The surface that this nanobody covers on desulfoferrodoxin is made mostly of loops, with a few residues from helix and strand. It is rich in glutamate and histidine, with lysines, leucines and a tryptophan among them.

The target sequence is: MCKPIFYKSKHCENLAVLLQGGEKEMSCCGEPMTRLEANTSEGASEKHLPVVKKEGDKIHVQVGSVSHPMSEEHSIQWIYLATRQGGQIKQLESHQLPEACFTVCGGDEPLEAYAWCNLHGLWKTKI

The starting nanobody is: QVQLQESGGGLVQPGSSLRLSCAASGFTFKNFIMHWVRQAPGKGPEWVSSINPDGAFANYATSVKGRFSISRDNPSKTLYLQMNSLRPEDSAVYYCAAEDESEEPRGGFEYPYRGQGTQVTVSS

The two are predicted to dock like this:
């Protein structure tokens, strides 16, 4: 149910997720923000599509089946877990592995995992 | 034969602007990630900025964010770096570099292809 809509500004480097509202135009720095579309970049799918493993209430997400680079110039910057009742985000730094672990409480359900590559855009996997 | 040639450097005062260019030939420019890297005397190479093949995504080192803007023109096979509000610490030789998307990314001067560089000197 909680499908996030992500927006990015070109000049301000702001990235936002829409929590509530419709598909209205979002603006930053005097110009429209770009609505991000997942899985549309030319990057290698095996390095960008999140891989999800469930162990009890823990959801482990790795980007991707072949580990993505994590340099300052080319890295996965965050991973977002969309659940039935909401969403969780983990920010990553260039010296870390491209992965995150989430806990999902009983009565909720993980639905999609998203990852942001600073050069290849937004990628997602249905769970 | 892959060739990259930087130009547009010079001696300027602090607060000035410069626009660097990088002319590319010998490869399919539109398919490559392009980078700017700089090296000051007595220091190791420093990554400055990168831009993806279609120009939709760009990123910058923290030291240049808000002052520098990377762009590319794929029809003319040219990469640009607009440098505004230049500071003495921006003084360096600036190199453009090309990265094949299918290979592991590299930091610093580990890119397989780079040009000869263009000197930028900012002094009062």

Residues are numbered sequentially along each chain, not by an antibody scheme. All structures here are modelled, so read every effect on binding as a prediction, not a measurement. Each step mutates the parent, meaning the best design so far.

## Step 1: Position 57

The starting nanobody has no dependable pose on the target, so its residues have no assignable contacts. What happens on changing phenylalanine 57 to histidine in its CDR2 loop?

The mutant is a poorer predicted binder and is dropped. The ring becomes smaller and more polar, but the pose remains uncertain and offers no explanation.

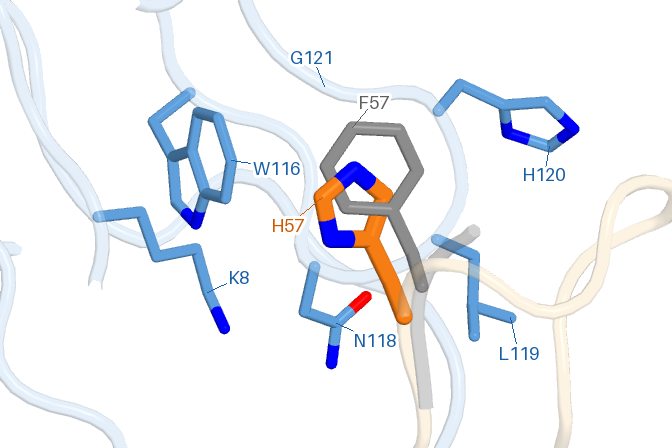
Phenylalanine 57 to histidine, with the old side chain gray, the new one orange, and target residues, including Trp116, Asn118 and Leu119, blue. Each close-up shows one of several predicted models, with close polar atoms joined by dashes; only those that persist from model to model count as bonds in the text.

## Step 2: Position 50

Ser50, also in CDR2, is small and has no established partner. How does serine 50 to tryptophan fare?

It is inferior by the score. The large ring brings no settled pose, and the serine stays.

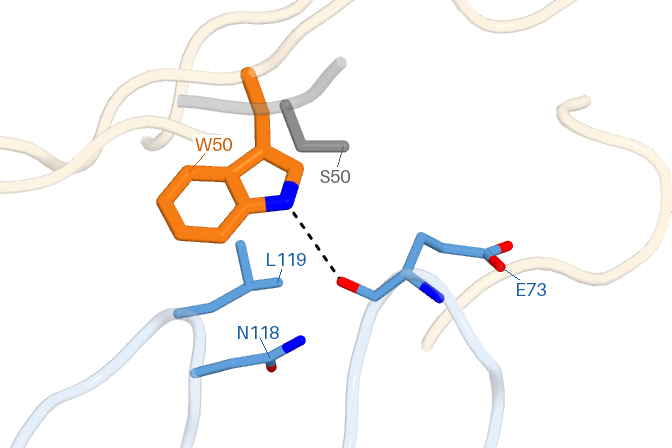
Serine 50 to tryptophan, with target Glu73, Asn118 and Leu119.

## Step 3: Positions 50 and 107

What if serine 50 to leucine is paired with glycine 107 to histidine in CDR3, where contacts are equally undefined?

The pair makes a poorer predicted binder. Its placement is unreliable, and the effects of the two mutations cannot be separated.

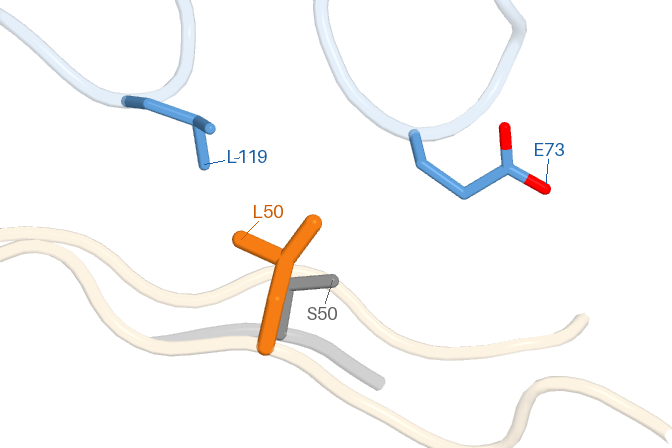
Serine 50 to leucine, with target Glu73 and Leu119.

## Step 4: Position 101

Glu101 in CDR3 has no known partner in this parent. What does reversing its charge, glutamate 101 to arginine, do against a glutamate-rich surface?

By the score, the result is inferior. No clear pose emerges, so counting charges is not enough to guide this mutation.

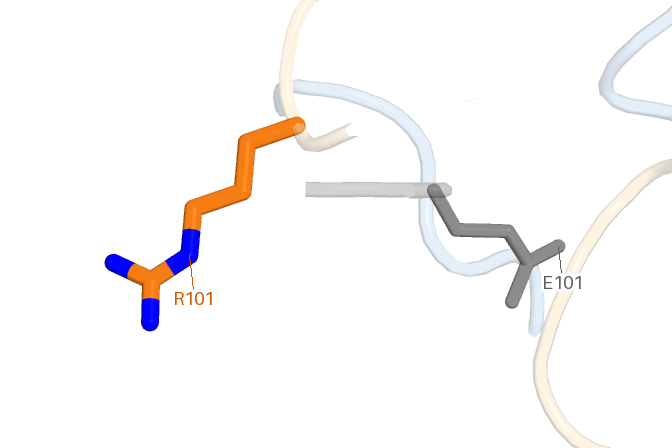
Glutamate 101 to arginine, with the parent overlaid on the new pose and no target residue near enough to draw.

## Step 5: Positions 52 and 57

Neither Asn52 nor Phe57 in CDR2 can be placed against the target. What comes of asparagine 52 to glutamate together with phenylalanine 57 to methionine?

This design is a poorer predicted binder. It adds a charge and trades a ring for a flexible chain, but there are no trustworthy contacts to show which matters.

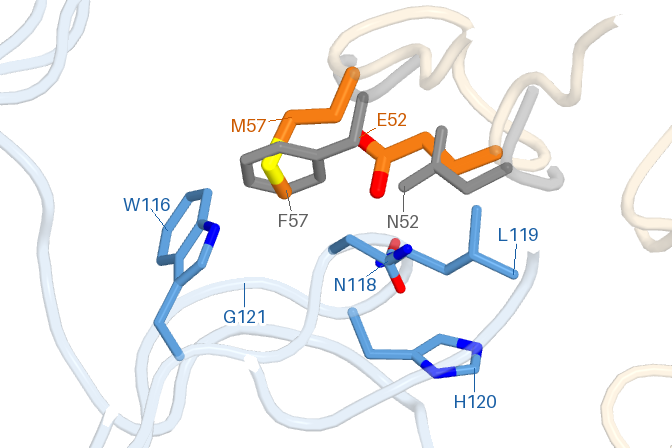
Asparagine 52 to glutamate and phenylalanine 57 to methionine, near target Trp116, Leu119 and His120.

## Step 6: Positions 50 and 59

Two small polar CDR2 residues, both without defined contacts, give way to rings. How do serine 50 to tyrosine and asparagine 59 to histidine do?

Together they are inferior by the score, and the pose is still unresolved. Every larger residue tried at position 50 has been in a losing design, though only tryptophan was tested alone.

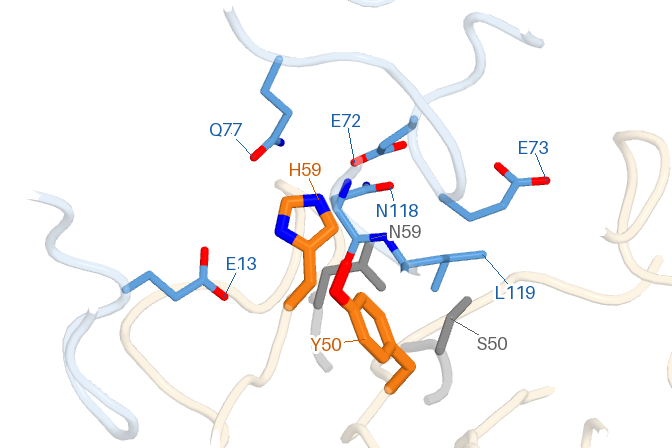
Serine 50 to tyrosine and asparagine 59 to histidine, near target Glu72, Glu73, Asn118 and Leu119.

## Step 7: Position 103

Glu103 is another CDR3 acid with no assignable contact. What is the effect of glutamate 103 to tyrosine?

The mutant is a poorer predicted binder. Without a reliable pose, the reason stays open.

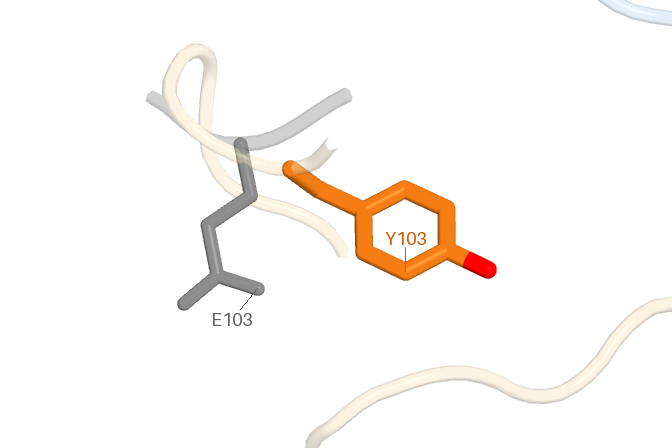
Glutamate 103 to tyrosine, with no target residue within drawing distance.

## Step 8: Position 33

Ile33 lies in CDR1, its partners likewise undetermined. Does removing one methyl group, isoleucine 33 to valine, matter?

It does: valine is inferior by the score, with no firm pose to explain why. The starting nanobody remains the parent.

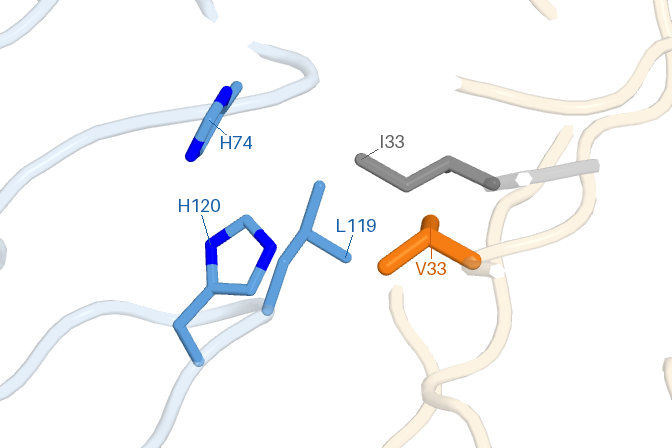
Isoleucine 33 to valine, with target His74, Leu119 and His120.

## Step 9: Positions 58 and 103

Ala58 in CDR2 and Glu103 in CDR3 both lack defined contacts. What follows from alanine 58 to leucine with glutamate 103 to aspartate?

This is a better predicted binder, and it becomes the parent. The nanobody now takes a credible pose, in which its Leu58 rests against target Lys10 and its Asp103 grazes target Ala44. Leucine may suit the hydrocarbon stem of the lysine, but this step cannot divide the credit between the mutations.

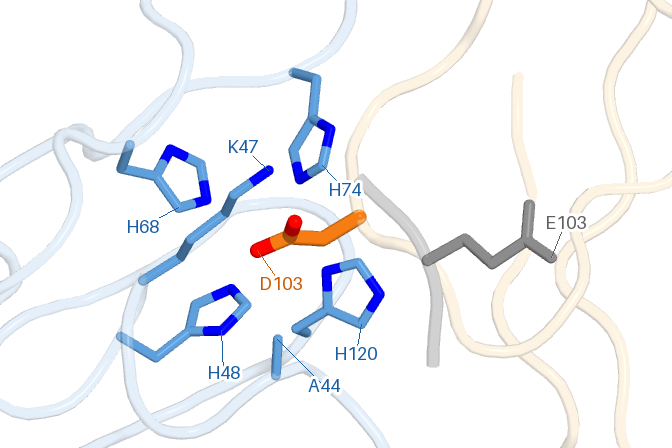
Glutamate 103 to aspartate, with the parent overlaid on the new pose, near target Ala44, Lys47 and His48.

## Step 10: Positions 58 and 103 again

Binder Leu58 lies on target Lys10, and binder Asp103 just reaches target Ala44. How do two conservative mutations, leucine 58 to isoleucine and aspartate 103 to glutamate, compare?

They are inferior by the score and are discarded. The pose shifts, leaving Ile58 brushing target Glu13 and Glu103 in a backbone hydrogen bond with target Lys47. Binder Ser50, Asn52 and Phe57 gain contacts with target Leu119, but Phe57 leaves target Lys8 and Leu36, and binder Thr62 loses its backbone hydrogen bond to target Glu72. The new contacts apparently do not repay the losses.

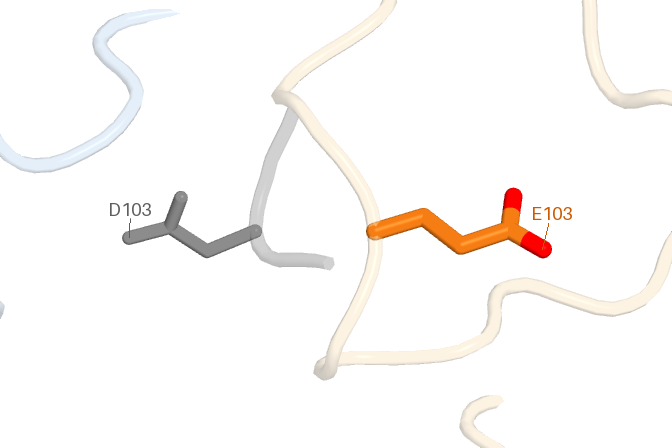
Aspartate 103 to glutamate, with the parent overlaid on the new pose and no target residue close enough to show.

## Step 11: Positions 58 and 102

The parent still has Leu58 against target Lys10, while its Ser102 in CDR3 makes no lasting contact. What about leucine 58 to isoleucine with serine 102 to threonine?

The result is a far poorer predicted binder, with no dependable pose. Both designs carrying Ile58 lose, suggesting that branching next to the backbone fits badly here, although each has a second mutation that could be responsible.

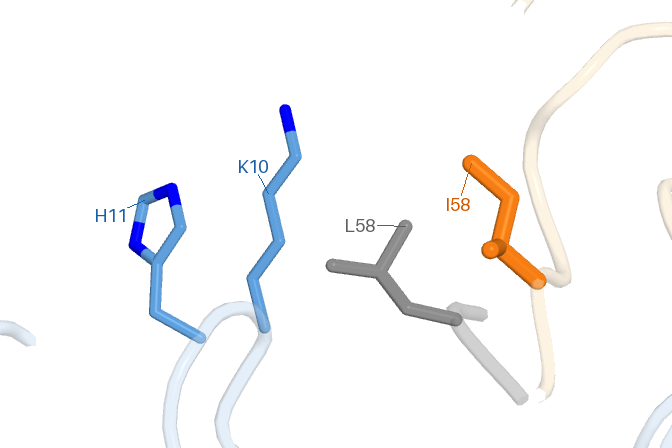
Leucine 58 to isoleucine, with target Lys10 and His11.

## Step 12: Position 104

Glu104 in CDR3 forms a salt bridge with target Lys47. What does glutamate 104 to phenylalanine do?

The design is about level by the score, so the parent keeps its glutamate. The ring nestles among target Lys47, His48, His68, Pro69, His74 and His120, and binder Phe109 gains contact with target Glu73. The added packing may simply offset the lost salt bridge: touching more of the target need not improve a design.

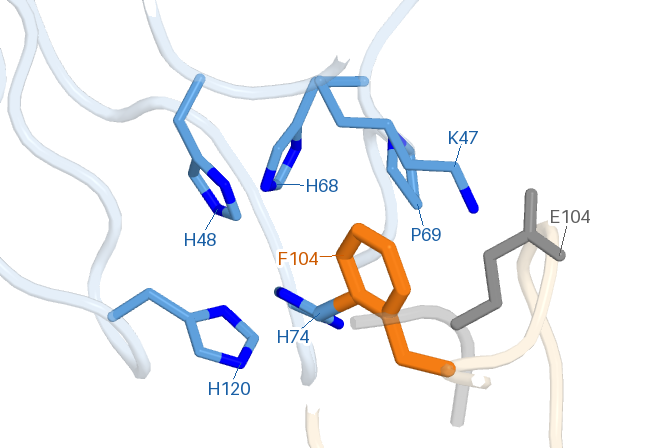
Glutamate 104 to phenylalanine, with target Lys47, His48, His68, Pro69, His74 and His120.

## Step 13: Position 109

In the parent, Phe109 of CDR3 has no consistent contact with the target. How does phenylalanine 109 to leucine turn out?

It is superior by the score and is carried forward. Leu109 settles against target Glu73, although binder Thr62 gives up a hydrogen bond to target Glu72. The smaller side chain may fit beside the glutamate's stem more easily than a rigid ring does.

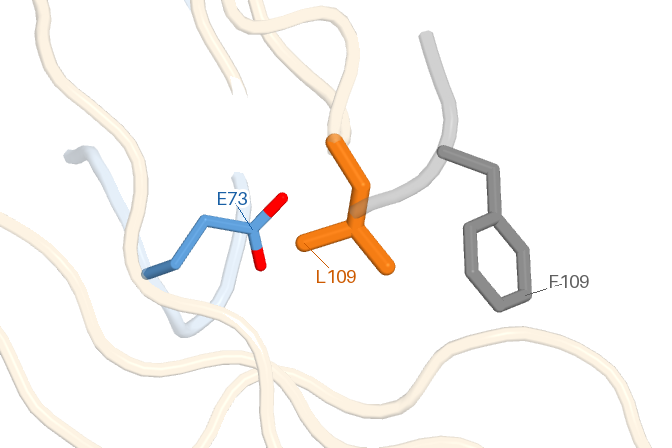
Phenylalanine 109 to leucine, with the parent overlaid on the new pose, beside target Glu73.

## Step 14: Position 108

Gly108 in CDR3 makes a backbone hydrogen bond to target Glu73. What results from glycine 108 to aspartate?

The mutant is a far better predicted binder and becomes the parent. Yet Asp108 only skims Glu73, a residue of like charge, so the contacts do not explain the gain. One possibility is that replacing a flexible glycine steadies the loop in a useful shape.

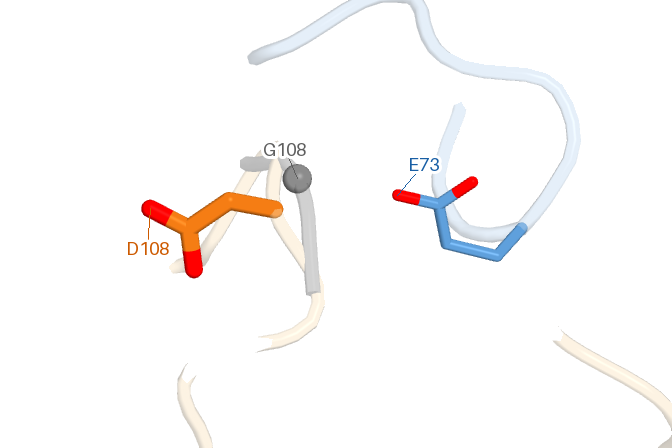
Glycine 108 to aspartate, beside target Glu73.

## Step 15: Position 58

Binder Leu58 continues to lean on target Lys10. What happens with leucine 58 to histidine alone?

The design is far inferior by the score, loses its defined pose and is set aside. This single mutation shows that position 58 matters in its own right. A flat, polar ring probably cannot reproduce leucine's nonpolar fit along the lysine.

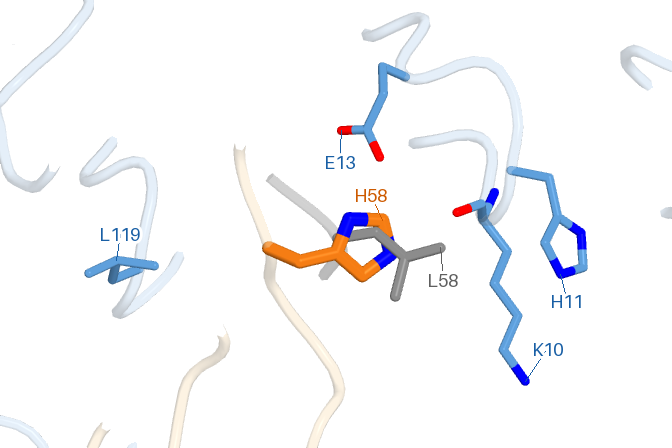
Leucine 58 to histidine, with target Lys10, His11, Glu13 and Leu119.

## Step 16: Position 101

Binder Glu101 now hydrogen-bonds to target Ser41, lies against Ser41 and Glu42, and makes a backbone hydrogen bond to target His120. How does glutamate 101 to aspartate fare?

It gives a far poorer predicted binder, so glutamate stays. Asp101 has only glancing contact with target Ser41, Gly43 and His120, and the hydrogen bonds are gone. Since the charge is unchanged, the likely cause is reach, aspartate being one carbon shorter.

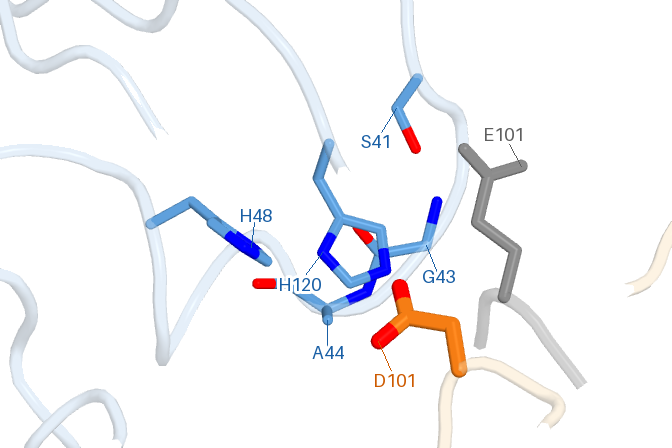
Glutamate 101 to aspartate, with the parent overlaid on the new pose, near target Ser41, Gly43 and His120.

## Step 17: Position 105

Pro105 in CDR3 sits against target Ala44, Lys47 and Pro69. What is the effect of proline 105 to glycine?

By the score, the mutant is far inferior, and it is not kept. Gly105 scarcely reaches Lys47, and binder Arg106 loses its backbone hydrogen bond to target His74, although binder Thr62 regains a hydrogen bond to target Glu72. Proline probably supplies both a packing surface and a stiff backbone that positions its neighbour.

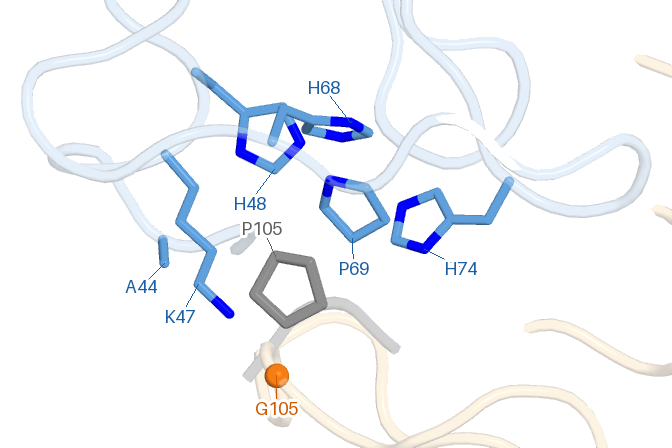
Proline 105 to glycine, near target Ala44, Lys47, Pro69 and His74.

## What this target wants

The best design overall is the one from step 14: QVQLQESGGGLVQPGSSLRLSCAASGFTFKNFIMHWVRQAPGKGPEWVSSINPDGAFLNYATSVKGRFSISRDNPSKTLYLQMNSLRPEDSAVYYCAAEDESDEPRGDLEYPYRGQGTQVTVSS

It carries alanine 58 to leucine, glutamate 103 to aspartate, glycine 108 to aspartate and phenylalanine 109 to leucine. It is a far better predicted binder than the start, and its interface is modelled with confidence.

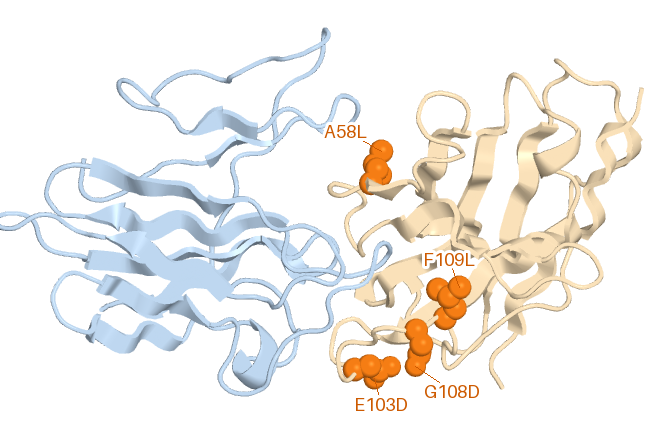
The final complex, with the target pale blue, the binder pale orange and the side chains that differ from the start as orange spheres.

In CDR2, the predictions favor leucine at position 58, against target Lys10. Around it, binder Gly55 makes a backbone hydrogen bond to the same lysine, Phe57 covers target Leu36, Trp116 and Gly121, and binder Asn59 hydrogen-bonds to target Asn118. Ile33 of CDR1 meets target Leu119 and His120. The framework also takes part, though no step tests it: its Trp47 lies on target Glu72 and Glu73, its Thr62 has a backbone hydrogen bond to Glu72, and its Lys65 forms a salt bridge with target Glu13.

In CDR3, the predictions favor glutamate's full length at 101 to reach target Ser41, proline at 105, aspartate over glycine at 108, and leucine at 109 beside target Glu73. Position 104 accepts either a salt-bridging glutamate or a packing phenylalanine, while the separate value of Asp103 is unknown.

They disfavor shortening Glu101, putting glycine at 105, and placing histidine or, less certainly, isoleucine at 58. On this surface, even a mutation that preserves charge can cost a great deal of predicted binding if it changes a side chain's reach.